# Fitting a nanobody to a Muribaculaceae pyrophosphokinase

A helical tryptophan, with aliphatic side chains and a lysine nearby, marked this site on 2-amino-4-hydroxy-6-hydroxymethyldihydropteridine pyrophosphokinase from Muribaculaceae. Every structure and binding effect here was computed, not measured.

Target sequence: MCNNLNNSANNATIILSVGSNTKSSRWRVKNALKWLNGRFYIKSASIVYSTPEISGRFAEYSNAVAIAYTHMSQPEIIKALKSYECHNGRTKSSKASGRVTIDIDLIAYDDSILRPKELNRNYFTIGWNQIKHTYPHNYMKYRT

Starting nanobody (VHH): EVQLVESGGGLVQAGGSLRLSCVASGISSLSDLVAWYRQPPGNERDWVATILIQFKGYADSVKGRFTVSRDNAKNTLYLQMNSLEPEDTATYYCWDGDYKIWGQGTLVTVSS

In silico complex, binder last:
């Protein structure tokens, strides 16, 4: 009899977006995904892909999107992500200059979209389109 | 050809309700990422509400008054608008995230 990890109803489903536009940006995104895989139950993640920086003034972004499950609350997730960003070289000065060493954004948690302005941007939709098919078909039955 | 067609707009008094529909044709199903936007007269197009799979999000100005929903069997996205205010006057547009297309819009006018 196979063990079944079927009761993800006790866990929150989350969507994460990762971005970097500094030196070694692809490595920085890959390392962030590795760290996320140690903290969350990653269902799927996109490859690392590139997008133009919106203003055209700064370096191209490396990006990824992931779907995950977690026992953590929303505040706990936000704290962990901010801690990772700070530990990996993100500062208020670097953010103000348009350099993004690493950003990991919590796009959606449980039933709610937390960062809706991201969702029509190519840096999200490219990664989302790679992994959207991994989401369970029956989710709409339980959410309407 | 993939098309989105909005309907259900009209003139309504403040405090009233309307239900907008967006029917998709030329595809077997709406994408997992669909949204409502609105463009007030003389202004930029503003985000209103989004469905991403099971997740929903609302602009602060409409939280608690508007509800987004979908019926996948009918390839239809809905926006239930309650407690309408004159500031809600706009052309409302449906958007599909896979095809990155817009509908032609439906006008909502809220009078005092």
């Amino acid at each position: 009899m196979c063990n079944n990890l079927n009761n993800s109803a006790n866990n929150a489903t989350i969507i994460l977006s990762v971005g970097s536009n500094t030196k070694s940006s692809r490595w920085r995104v890959k390392n962030a995904l590795k760290w996320l895989n140690g903290r969350f139950y990653i269902k799927s993640a996109s490859i690392v892909y590139s997008t133009p920086e919106i203003s055209g003034r700064f370096a191209e972004y490396s990006n990824a999107v992931a779907i995950a499950y977690t026992h953590m609350s929303q505040p706990e997730i936000i704290k962990a992500l901010k801690s990772y960003e700070c530990h990996n070289g993100r500062t208020k000065s670097s953010k103000a200059s348009g350099r993004v060493t690493i950003d990991i954004d919590l796009i959606a948690y449980d039933d709610s979209i937390l960062r809706p302005k991201e969702l029509n941007r190519n840096y999200f939709t490219i990664g989302w389109n790679q992994i959207k098919h991994t989401y369970p078909h029956n989710y709409m039955k339980y959410r309407t | 050809e993939v098309q989105l067609v909005e309907s259900g707009g009209g003139l309504v008094q403040a405090g009233g309700s309307l239900r907008l529909s967006c029917v998709a044709s030329g595809i077997s199903s709406l994408s997992d990422l669909v949204a409502w936007y609105r463009q007030p007269p003389g202004n930029e197009r503003d985000w209103v509400a989004t469905i991403l799979i099971q997740f929903k999000g609302y602009a602060d100005s409409v939280k608690g008054r508007f509800t987004v929903s979908r019926d996948n069997a009918k390839n239809t996205l809905y926006l239930q608008m309650n407690s309408l205010e004159p500031e809600d006057t706009a052309t409302y547009y449906c958007w599909d995230g896979d095809y990155k297309i817009w509908g032609q819009g439906t006008l909502v006018t809220v009078s005092s």

Numbering is sequential along each chain, not an antibody scheme, and all changes were to the binder. Initially, its CDR2 laid L52 against target I15 and W128, and F55 among target T13, I15, A108 through I113, and Y135.

## CDR2 beside the tryptophan

The I53S design, modelled with the target, was seemingly a stronger binder than the start. Isoleucine had rested on target W128 and Y135, whereas serine only grazed W128. Meanwhile, D32 in CDR1 gained a hydrogen bond to target W128 and packing against W128 and K132, suggesting that the smaller residue let CDR1 approach. This became the current lead.

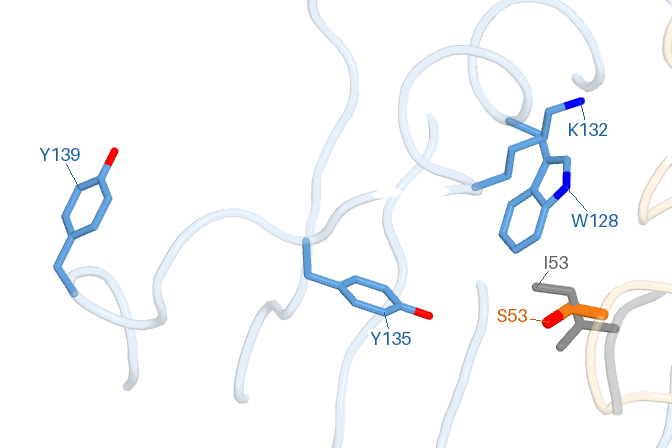
I53S near target W128, K132 and Y135, with the old side chain gray, the new one orange and target residues blue. The close-ups each come from a single predicted structure, whose polar contacts are dashed; the text follows the consensus of the predictions, so the two can differ.

## CDR3 and its neighboring loops

For G97Y, predicted binding was lower than the current lead's. This CDR3 glycine had brushed target N129, and tyrosine lay against target N120 instead. The ring may have crowded its neighbors: binder W95 lost its packing with N120, D32 its packing with target K132, and K100 its hydrogen bond to target N122. The change was dropped.

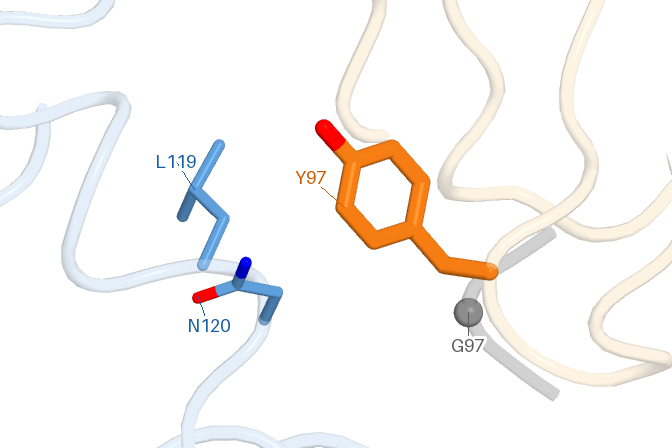
G97Y beside target L119 and N120.

Predicted binding after L33I, Q54G and G97Y together was better than that of the current lead. Binder residue 33 left target L119, while Y97 now covered both L119 and N120, so the ring perhaps used vacated space. Binder Q54, by then only skimming target T13, D110 and D111, had little to lose. Binder L52 gained target I113, although W95 and K100 lost contacts. All three changes joined I53S in the current lead.

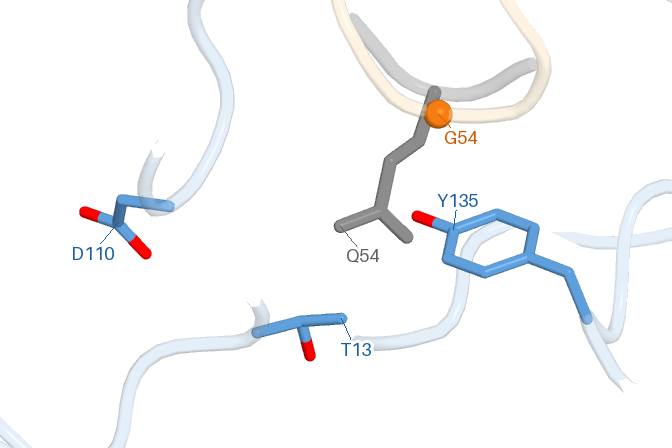
Q54G near target T13, D110 and Y135.

## CDR2 along the hydrophobic patch

One would expect the L52Q, S53T and G54S design to bind far more weakly than the current lead, which was kept. Binder L52 had nestled among target I15, I113, L119 and W128, with S53 now against target Y135. No reliable placement emerged. A polar amide in that greasy patch was a plausible cause, but was not isolated.

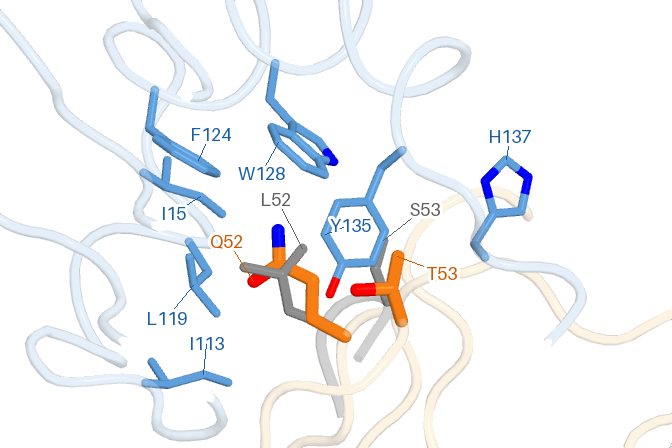
L52Q and S53T laid onto the earlier pose, near target I15, I113, W128 and Y135.

With D32Y, G54F and K56W, modelled binding was severely compromised. Binder D32 had hydrogen-bonded to target W128 and formed a salt bridge with K132, while the K56 backbone had paired with target D111 and I113. The nanobody docked differently, with none of the new aromatics in stable contact, perhaps because their bulk did not fit the original arrangement.

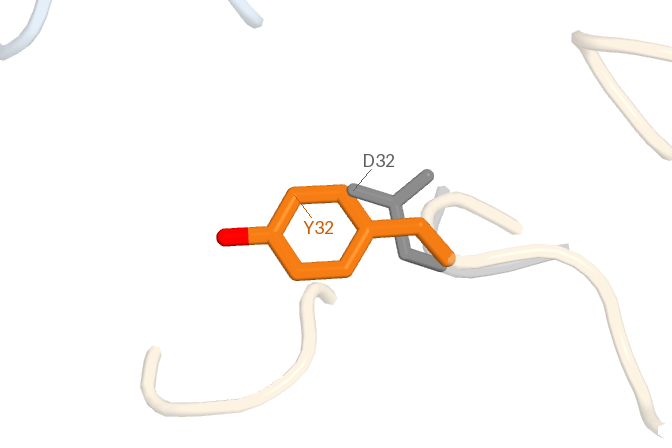
D32Y with the old binder laid onto the new pose and no target residue close enough to draw.

The predicted effect of G57M on affinity was strongly detrimental. Glycine had only brushed target I113, yet methionine left the complex without a trustworthy pose. Position 57 adjoined the backbone pairing at binder K56, so it may have needed glycine's small size or conformational freedom.

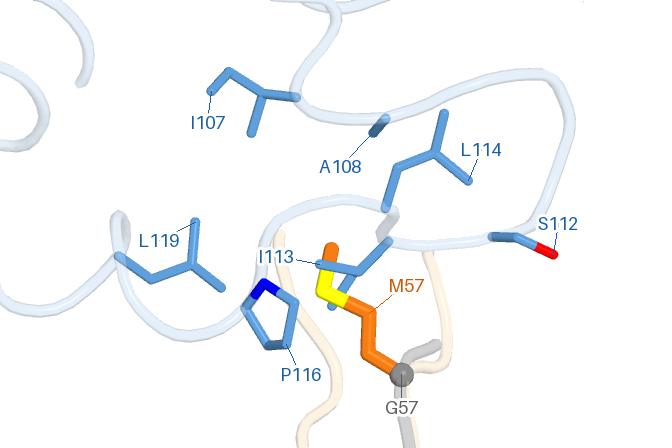
G57M laid onto the earlier pose, near target I113, L114 and P116.

Modelled with the target, the T50I, L52I and S53N design appeared a much weaker binder than the current lead. Binder T50 had leaned on target I113, L52 on the hydrophobic patch and S53 on target Y135. The design could not be placed with confidence. Isoleucine kept position 52 nonpolar but branches closer to the backbone, so shape may have mattered, as may either other change.

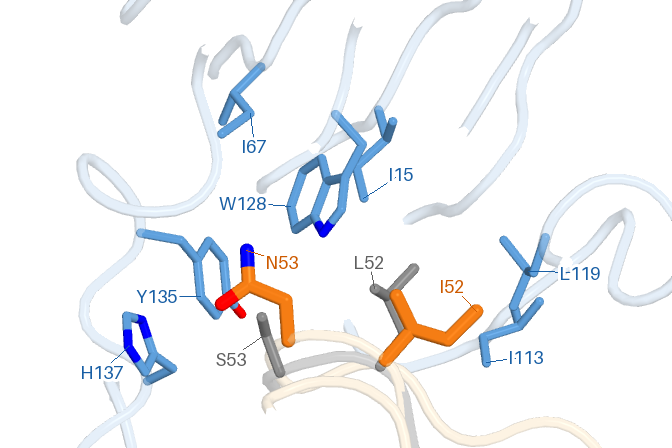
L52I and S53N laid onto the earlier pose, near target I15, L119, W128 and Y135.

For F55P, computed binding was far lower. Proline kept contact with target A108, D111 and Y135 but lost phenylalanine's reach to T13, I15, D110, S112 and I113. Binder L52 also slipped off target I15, and S53 off target Y135. Proline probably both underfilled the site and distorted the loop.

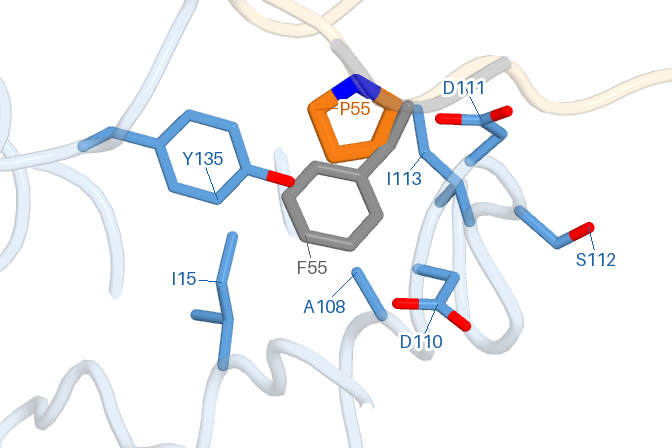
F55P among target I15, A108, D111, I113 and Y135.

## The flanking contacts and the CDR2 core

Predicted binding after G54A, Y97F and D98S was much worse than that of the current lead. Alanine gained packing against target Y135, and phenylalanine retained tyrosine's contacts with target L119 and N120. Serine, however, gave up the salt bridge from binder D98 to target K132. That charge pair was the most visible loss, though its share of the result remained uncertain.

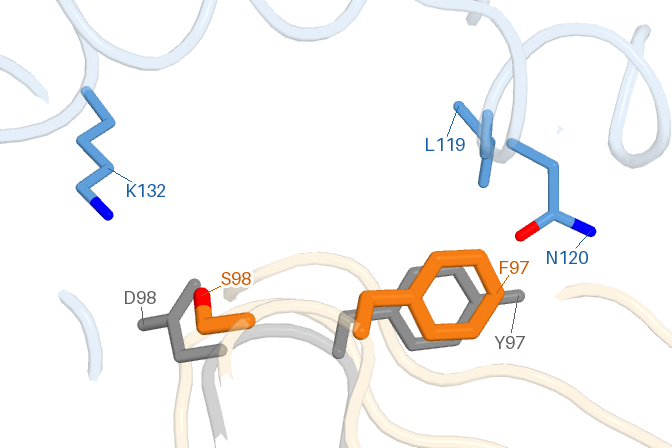
Y97F and D98S with target L119, N120 and K132.

The L52R, F55A and G57A design would be expected to bind far more weakly than the current lead. It yielded no dependable pose. The changes put a charge where leucine had met target I15 and W128, removed the broadly contacting ring, and added a methyl group near target I113. Any of these could have hurt.

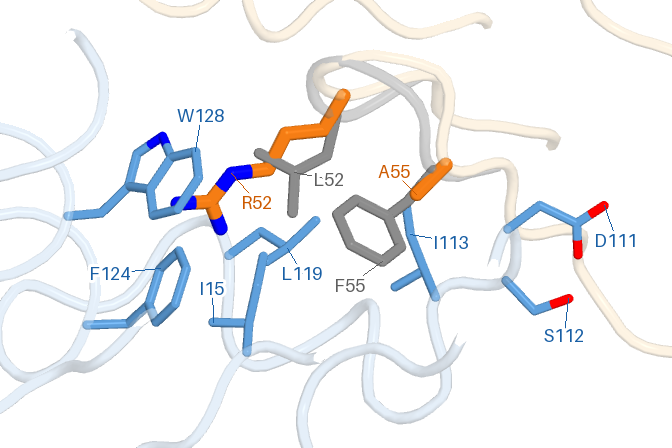
F55A and L52R laid onto the earlier pose, near target I15, I113, L119 and W128.

Making L52H, G54L and D98L was predicted to compromise binding badly. Polar histidine replaced the leucine facing target I15 and W128, position 54 grew beside target Y135, and the binder lost an acidic partner for target K132. Without a credible pose, these possible costs could not be separated.

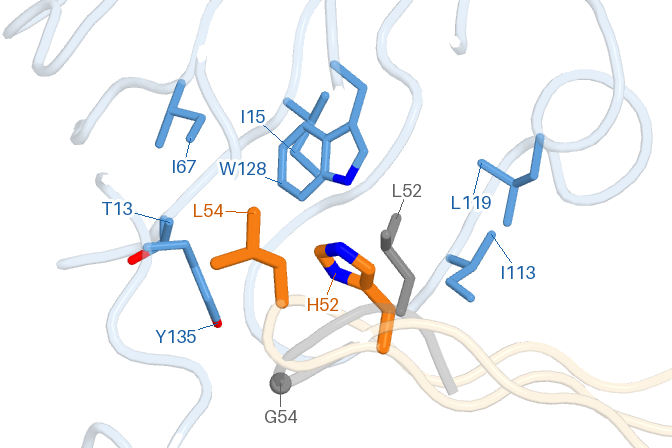
L52H and G54L laid onto the earlier pose, near target T13, I15, W128 and Y135.

## The CDR2 turn and backbone pairing

The computed effect of K56A on affinity was sharply detrimental, and no convincing pose remained. Lysine had bonded to target D111 and I113 through its backbone, which alanine could also do, so the contacts did not explain this. Its charge near the acidic target loop, or its greater tolerance of extended conformations, might have mattered.

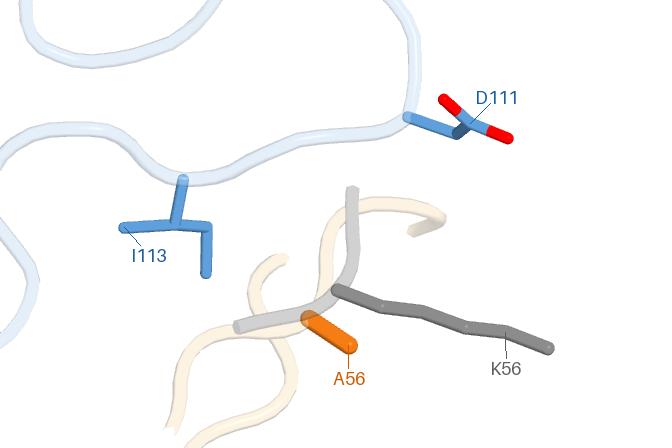
K56A with target D111 and I113.

In the modelled complex, G54Q seemed a weaker binder than the current lead. The restored glutamine hydrogen-bonded to and lay against target Y135, which glycine had hardly reached, but binder S53 lost its own packing there. This reversal isolated a benefit of G54 in this background, possibly an easier turn, and glycine stayed.

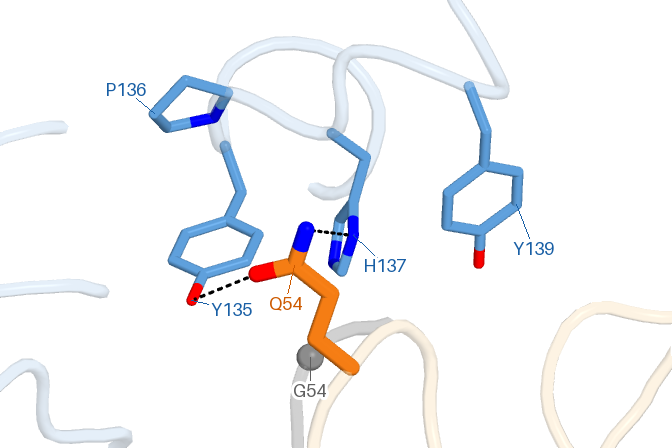
G54Q beside target Y135, P136, H137 and Y139.

## CDR1 and CDR2 around the helix

For I33N, S53G and F55Y, predicted binding fell steeply. The nanobody adopted another pose, in which residue 33 met target Y69 instead of grazing W128, and neither G53 nor Y55 held a lasting contact. The site around binder F55 may have lacked room for a hydroxyl, although the other changes could also have shifted the loops.

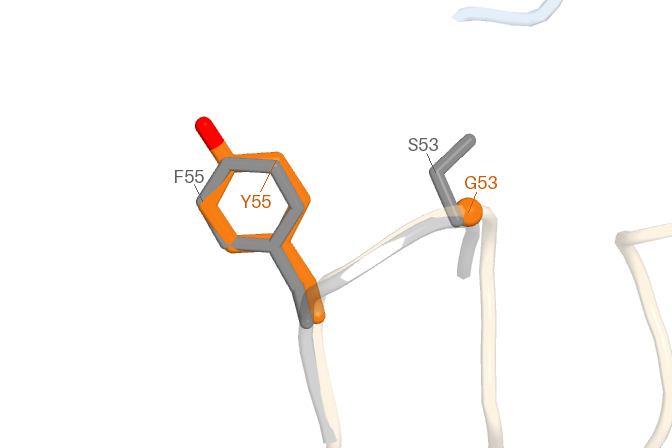
F55Y and S53G with the old binder laid onto the new pose and no target residue close enough to draw.

Expected binding after D32I, G54F and K56R was far worse than that of the current lead, with no reliable docking. Arginine preserved the charge at 56, but isoleucine could not reproduce aspartate's polar bonds to target W128 and K132. Phenylalanine also added bulk at 54, as every substitution of that glycine had, and may have strained the turn.

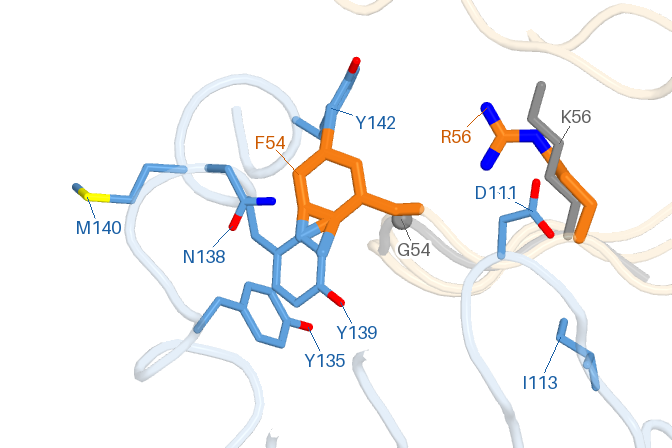
G54F and K56R near target D111, I113 and Y135.

One would expect L52V to bind much more weakly than the current lead. Leucine had spanned target I15, I113, L119 and W128, whereas valine gave no well-defined complex. Since this lone change kept the position nonpolar, leucine's reach and shape probably mattered, consistent with the earlier design containing L52I.

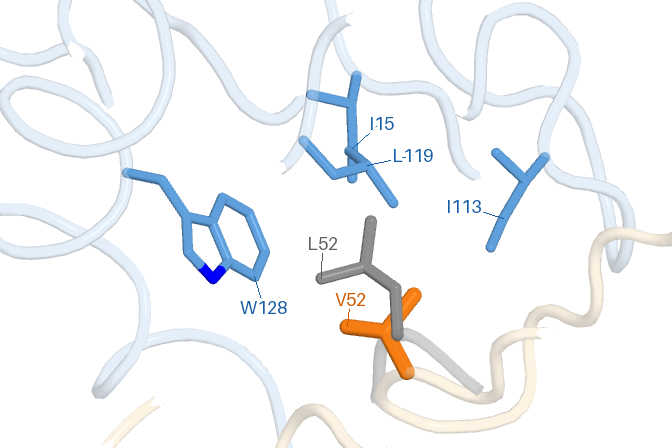
L52V laid onto the earlier pose, among target I15, I113, L119 and W128.

With D32N, predicted binding was essentially untouched. Asparagine kept the hydrogen bond to target W128 and the packing against K132, but not the salt bridge. Binder L52 traded target I15 and I113 for F124. The charge at 32 thus appeared dispensable, perhaps because binder D98 also paired with that lysine. The current lead kept D32.

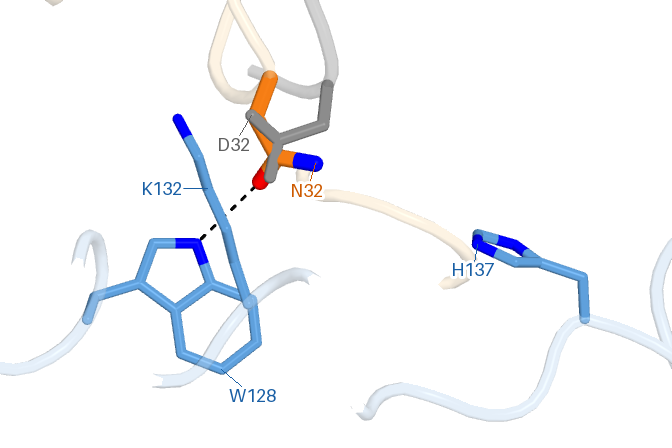
D32N beside target W128, K132 and H137.

## The whole interface

The best design carried L33I, I53S, Q54G and G97Y. It was predicted to bind far better than the start, with moderate confidence in its interface.

Final sequence: EVQLVESGGGLVQAGGSLRLSCVASGISSLSDIVAWYRQPPGNERDWVATILSGFKGYADSVKGRFTVSRDNAKNTLYLQMNSLEPEDTATYYCWDYDYKIWGQGTLVTVSS

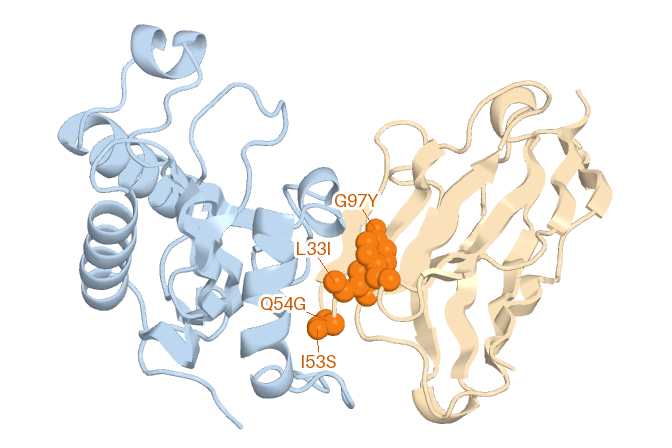
The final complex, with the target pale blue, the binder pale orange and side chains that differ from the start as orange spheres.

The predictions favored a binder anchored by CDR2: leucine at 52 against target I15, I113, L119 and W128, phenylalanine at 55 along the target's D110 to I113 loop, and lysine at 56 pairing through its backbone. Around these, they preferred small residues, namely serine at 53 and glycine at 54 and 57.

At the edges, the favored binder had aspartate or asparagine at 32 bonding to target W128, aspartate at 98 facing target K132, and framework Y37 and W47 meeting target N120 and P116. Tyrosine at 97 was favored only alongside L33I and Q54G. The predictions argued against shortening L52, replacing F55, trimming K56 or adding bulk at the CDR2 glycines, even when that offered a new hydrogen bond.